The target is 5-formyltetrahydrofolate cyclo-ligase from Apibacter.

Target sequence: MQKKEARKKFLKLRSLLTNDEILYKSEQIFLVWKKTILSDYNSYHIFLTISDKNEIDTSFILNYLWMKQKKVYCSKVNNNSLLHYELTPETKLKKNWWGIPEPMDQKNILIKNIDCIFTPLLAYDILGNRVGYGKGYYDNFLRNYNFSTKIGVSFFDPIEAIEDITTSDIPLDYIITPSYCSGFPIEVK

Starting minibinder sequence: MTEEEREFAEEYRKFIAHKRARGRRFSEDSLAGYMIYVNQRGGFTLSSRDALRIARKVRREER

Predicted complex (target, then binder):
């Protein structure tokens, strides 16, 4: 399947989920992740949910990381790049014009060593390749970062293959769904 | 409590009551995650520390 086709298909599949289903599946993803060794890192990068895109809600993971006193970071798009900031329990968030939560008072920080990154995606394949919204911000971010464990989260099963992967694309290390956590390649049974 | 805090507390109470009416059981970690969800979806500007404090108060009032 080509990236463009995968984007269209999985945006459609997301649009069929109700808010209750999204929230339930997001909670199940959290519960699956919590039971794994992937919950034991010291520092995490996490994305904040875009409600208009029927995205996984990372609220359960975010709260748990704070309760465990982990260092948490996130990013926002600024022009053609990502700006980075720390998220703490004291951070106040407000939705911007696009409906994306952003810190109300923030400084761009230099990202250092982060153990684990939750990577946004629309689709993924059995080899750990992913399809995002097509802007390449996270691929560029992942290339410029040293040695992060890259975790995808998805409501859906993998596709067999993304056909138009290039050397600039950075694969995932793990996927978490409402039913399981897996490394790659995913064993088809 | 501020007006925003009272509005948040009421939305959180409604949300948890709705989920309990559907037979859902909650862990402490899930209840805390719902606090962040309600804060963000309701457009509240509370810090997570303040939202958690209010959510704990709501839970005590339900005992």
């Amino acid at each position: 399947m080509q990236k463009k086709e995968a984007r269209k298909k999985f945006l459609k599949l997301r649009s069929l989920l109700t808010n209750d289903e999204i929230l339930y599946k997001s909670e199940q993803i959290f519960l699956v992740w919590k039971k794994t060794i992937l919950s034991d890192y010291n520092s995490y990068h996490i994305f904040l949910t875009i409600s208009d895109k029927n995205e996984i809600d990372t609220s359960f993971i975010l709260n748990y990381l704070w309760m465990k006193q982990k260092k948490v970071y996130c990013s926002k798009v600024n022009n053609n790049s990502l700006l980075h900031y720390e998220l703490t329990p004291e951070t106040k968030l407000k939705k911007n014009w696009w409906g994306i939560p952003e810190p109300m008072d923030q400084k761009n920080i230099l990202i250092k060593n982060i153990d684990c990154i939750f990577t946004p995606l629309l689709a993924y394949d059995i080899l750990g390749n992913r399809v995002g919204y097509g802007k390449g911000y996270y691929d560029n971010f992942l290339r410029n970062y040293n040695f992060s464990t890259k975790i995808g989260v998805s409501f859906f099963d993998p596709i067999e293959a993304i056909e138009d992967i290039t050397t600039s694309d950075i694969p995932l290390d793990y996927i978490i769904t409402p039913s399981y956590c897996s490394g790659f390649p995913i064993e088809v049974k | 409590m501020t007006e925003e805090e009272r509005e948040f507390a009421e939305e959180y109470r409604k949300f948890i009551a709705h989920k309990r009416a559907r037979g859902r059981r909650f862990s402490e970690d899930s209840l805390a995650g719902y606090m962040i969800y309600v804060n963000q979806r309701g457009g509240f500007t509370l810090s997570s520390r303040d939202a958690l404090r209010i959510a704990r108060k709501v839970r005590r009032e339900e005992r």

None of the binders described here has been made or assayed, and all structures and effects on binding are computed predictions.

The first mutant carries T45I, at a binder loop residue that packs against the target's M104. Predicted binding is reduced relative to the starting design, which remains the parent, meaning the best design so far. The mutant has no reliably modelled binding pose. Isoleucine keeps threonine's branched shape but lacks its hydroxyl, so the loop may need a smaller or more polar residue here.

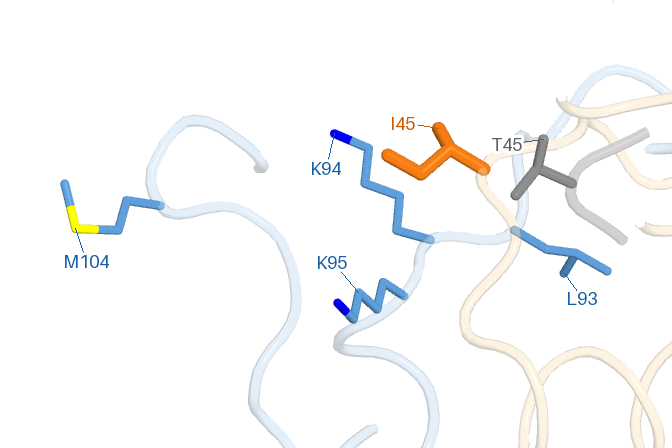
Close-up of T45I near target L93, K94, K95 and M104, with the old side chain in gray, the new one in orange and target residues in blue. In every panel, a dashed line is a polar contact in that particular model; only those that persist from model to model count as bonds in the text.

A32L enlarges an alanine in the binder's second helix that only grazes target N63. The mutant underperforms in silico and is dropped. Its placement on the target is uncertain, but a bulky hydrophobic group may be a poor neighbor for the polar N63.

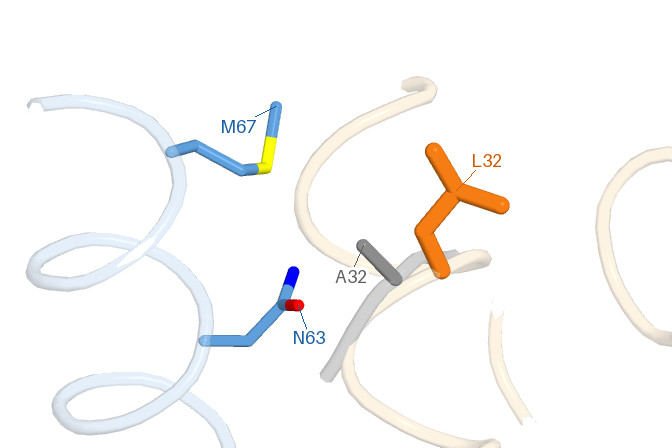
A32L with target N63 and M67.

S48A removes a hydroxyl from the third helix, where the serine packs against target W66 and P89 and forms a backbone-to-backbone hydrogen bond with P89. Predicted binding is improved, and the mutant becomes the parent. Alanine keeps all of these contacts. Its methyl group probably suits the nonpolar rings better, and its preference for helices may also help.

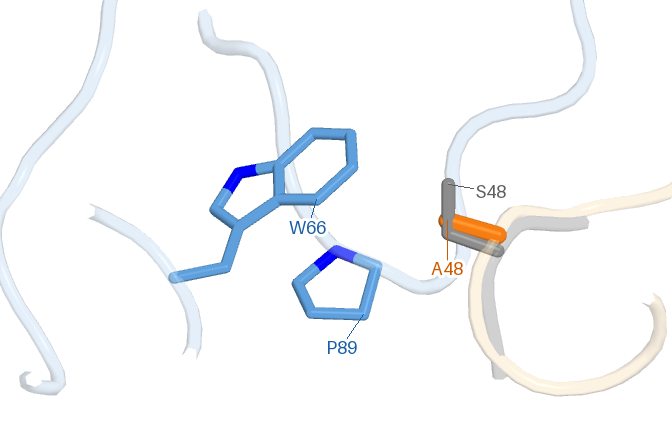
S48A with target W66 and P89.

R41K changes a second-helix arginine that, in this parent, lightly touches target N19, S51 and K95. Predicted binding is essentially unchanged, and arginine stays. Lysine still brushes N19 and K95, suggesting that either long cationic side chain serves for such loose contacts.

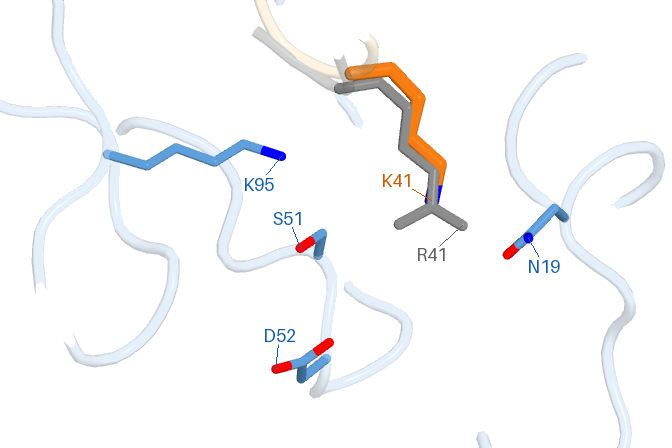
R41K with target N19, S51, D52 and K95.

In the first helix, H18Y replaces a histidine in marginal contact with target D20. The mutant performs about as well as the parent in silico and is not retained. Tyrosine does form a hydrogen bond to D20, but this may gain little over the bonds both groups can make with water.

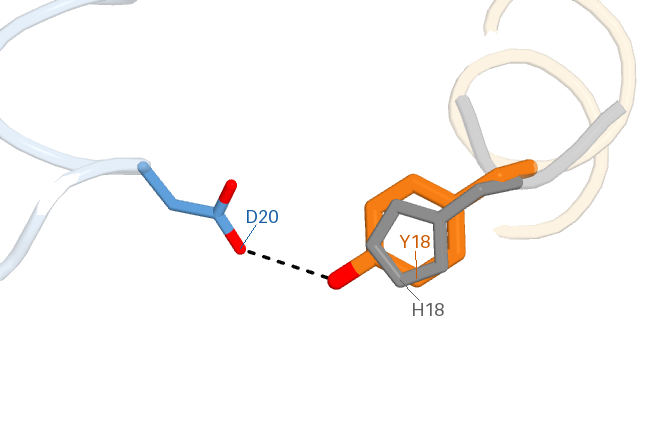
H18Y with target D20.

M35R puts a charge in place of a second-helix methionine that just reaches target N63. The edit is predicted to diminish binding and is discarded. No dependable pose emerges, and the faint original contact does not explain the loss. Methionine may help the binder's own packing in a way that arginine cannot.

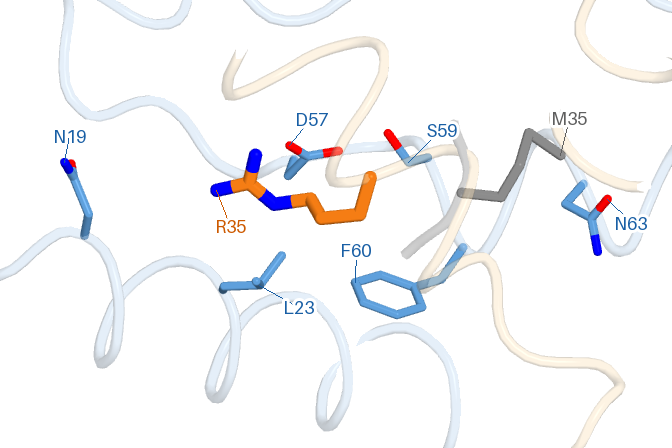
M35R overlaid on the parent's pose, with target residues including L23, S59, F60 and N63.

R49I alters a third-helix arginine that packs against target P89 and E90, forms a salt bridge with E90 and hydrogen-bonds to P89 backbone to backbone. Predicted binding holds roughly level, so the parent stands. Isoleucine gives up the salt bridge while preserving the packing and the backbone bond, which suggests that these matter more than the charge.

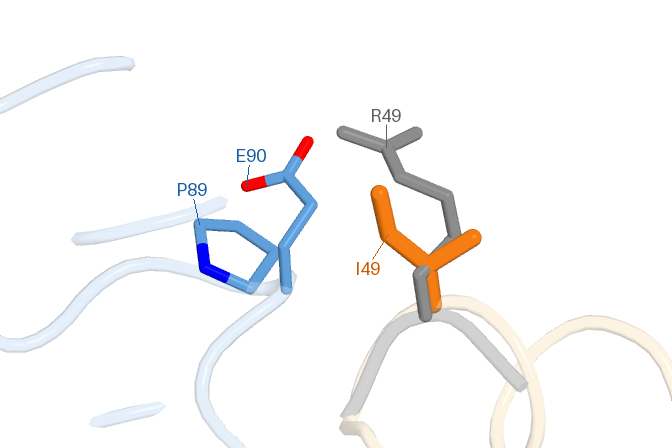
R49I with target P89 and E90.

F44Y adds a hydroxyl to a binder loop phenylalanine that has only a glancing contact with target L93. In silico the mutant is comparable to the parent, and the edit is set aside. Tyrosine touches L93 just as lightly, so the ring apparently keeps its role while the hydroxyl finds no target partner.

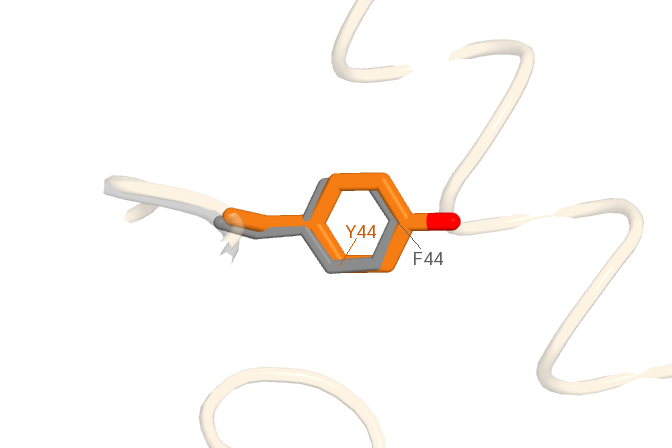
Close-up of F44Y, with no target residue near enough to be drawn.

A32N returns to the second-helix alanine at the edge of target N63. This mutant outperforms the parent in silico and replaces it. Asparagine lightly touches both N63 and M67, while a backbone hydrogen bond between binder Q40 and target K95 disappears. These contacts do not readily account for the gain, although the contrast with the similarly sized leucine suggests that polarity is welcome here.

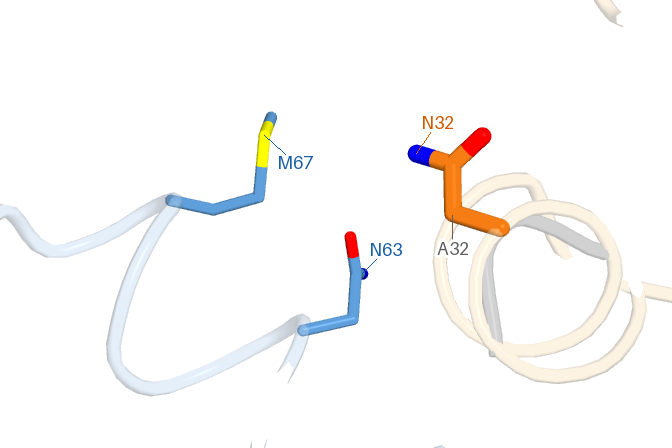
A32N with target N63 and M67.

Y37L removes an aromatic ring from the second helix, where the tyrosine packs against target L23 and D57. Predicted binding is sharply reduced, and the edit is rejected. Leucine retains L23 but not D57, and binder D29 also loses its packing on target Y64. The shorter side chain probably cannot span the surface that tyrosine covers.

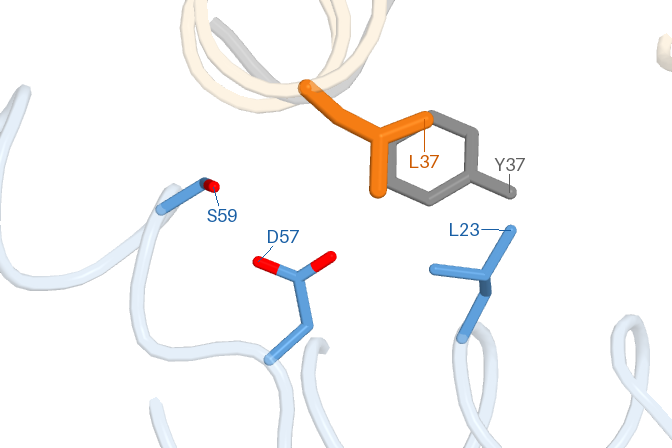
Y37L with target L23, D57 and S59.

Y37K swaps the same tyrosine, with its contacts to L23 and the acidic D57, for a flexible cation. The mutant underperforms by a wide margin in silico, leaving the parent in place. It cannot be positioned with confidence. Lysine could in principle pair with D57, but both substitutions point to a need for tyrosine's broad, rigid shape.

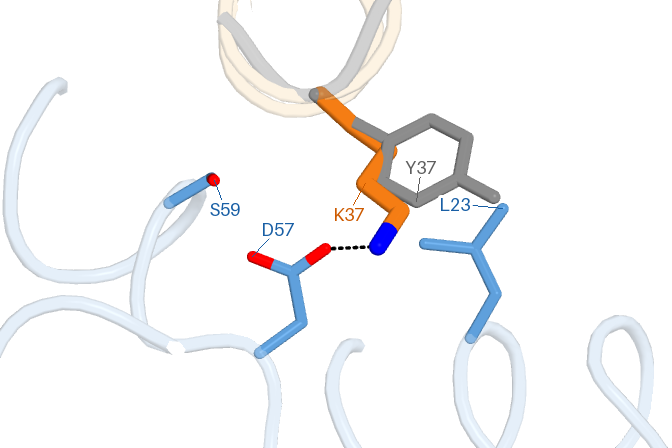
Y37K with target L23, D57 and S59.

D50E lengthens a third-helix aspartate that makes no consistent contact with the target. The edit is predicted to boost binding and is carried forward. Glutamate forms a salt bridge with target K92, although binder I36 no longer packs against target N63. The extra methylene likely brings the carboxylate within reach of the lysine.

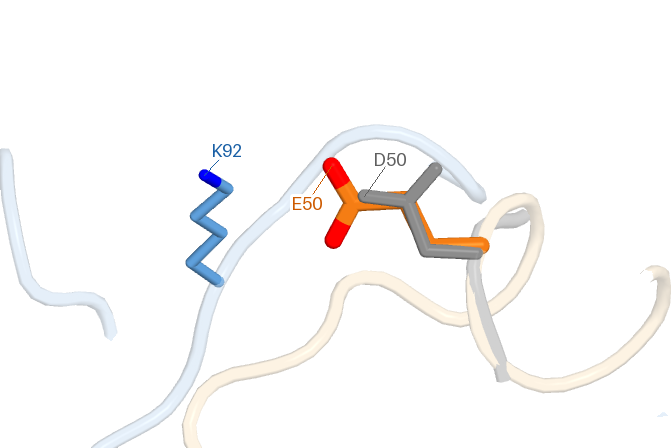
D50E with target K92.

F44V puts a small branched residue in place of the loop phenylalanine that skims target L93. Predicted binding is greatly reduced, and phenylalanine stays. The mutant lacks a credible pose, a result that so slight a contact does not explain. Since tyrosine is tolerated, an aromatic ring may be needed to support the binder's own loop.

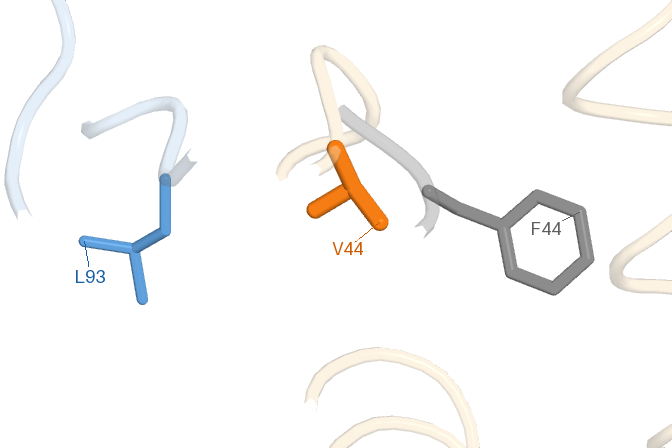
F44V overlaid on the parent's pose, with target L93.

E50N exchanges the glutamate that pairs with target K92 for a shorter, neutral amide. It is predicted to diminish binding substantially and is not adopted. The model settles on no clear pose. Asparagine lacks both the reach and the charge for the salt bridge, and it may also be less suited to the helix.

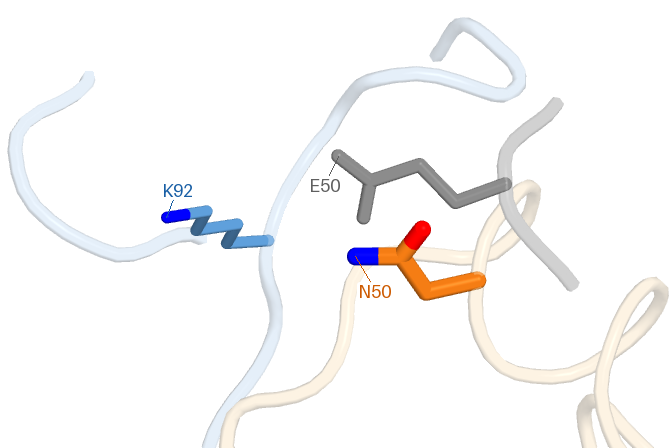
E50N with target K92.

R22K changes a first-helix arginine that makes only faint contact with target D20. Predicted binding is little changed, and the parent is kept. Lysine forms a salt bridge with D20, but as with H18Y, an added polar bond to this aspartate seems to be worth little.

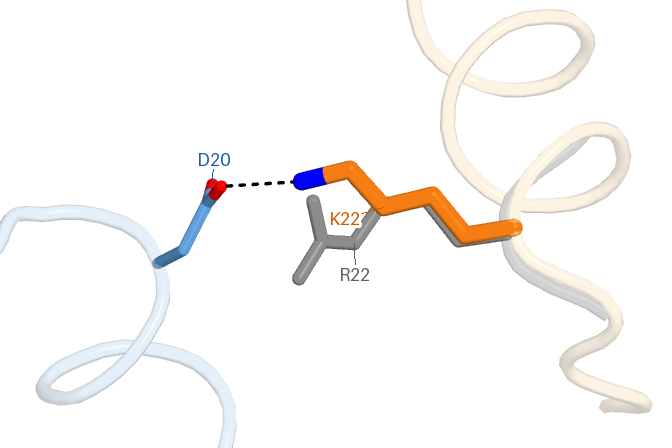
R22K with target D20.

D29E extends a second-helix aspartate that forms a salt bridge with target K34 and, in the starting design, packs against target F30 and Y64. The mutant outperforms the parent in silico and takes its place. Glutamate holds F30 and K34 without packing on Y64, and binder I36 regains its contact with target N63. The longer side chain may preserve the ion pair while letting the helix sit more comfortably.

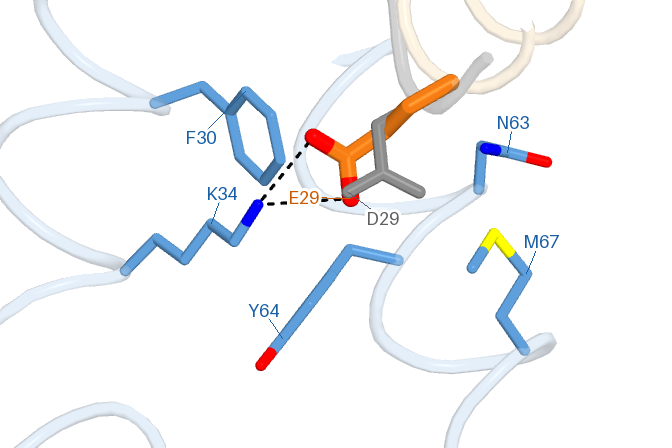
D29E with target F30, K34, N63, Y64 and M67.

The best design overall is D29E + A32N + S48A + D50E, with a confidently modelled interface and much better predicted binding than the starting design.

Final sequence: MTEEEREFAEEYRKFIAHKRARGRRFSEESLNGYMIYVNQRGGFTLSAREALRIARKVRREER

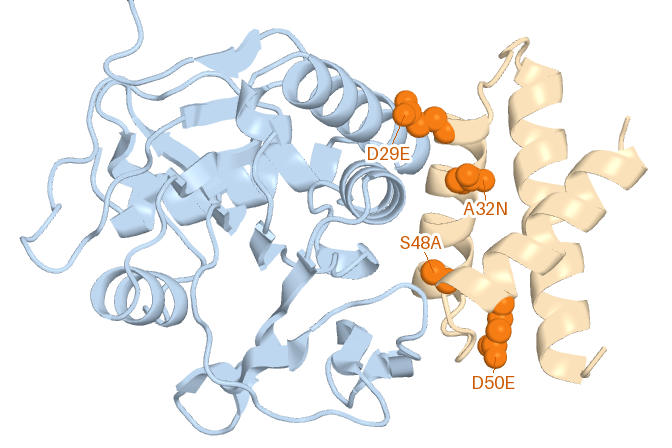
The final complex, with the target in pale blue, the binder in pale orange and side chains that differ from the start as orange spheres.

Against this target, the predictions favor a second helix that presents large aromatic and aliphatic side chains. Binder Y37 covers target L23 and D57 and makes a backbone hydrogen bond with S59. Binder Y34 packs on target L23 and F60 and hydrogen-bonds to E27, while binder I36 rests on target S59, N63 and W66. Of these three, only Y37 was varied. In the third helix, a small nonpolar residue is preferred at binder position 48, against target W66 and P89. Positions 48 and 49 both bond to P89 through the backbone, and the charge at 49 appears dispensable.

The predictions also favor glutamate over aspartate at binder positions 29 and 50, facing target K34 and K92, along with asparagine at 32, an aromatic ring at 44, and the original M35 and T45. Further polar bonds to target D20 bring no clear benefit. The changes to avoid are loss of the ring at 37 or 44, a short neutral residue at 50, leucine at 32, arginine at 35 and isoleucine at 45.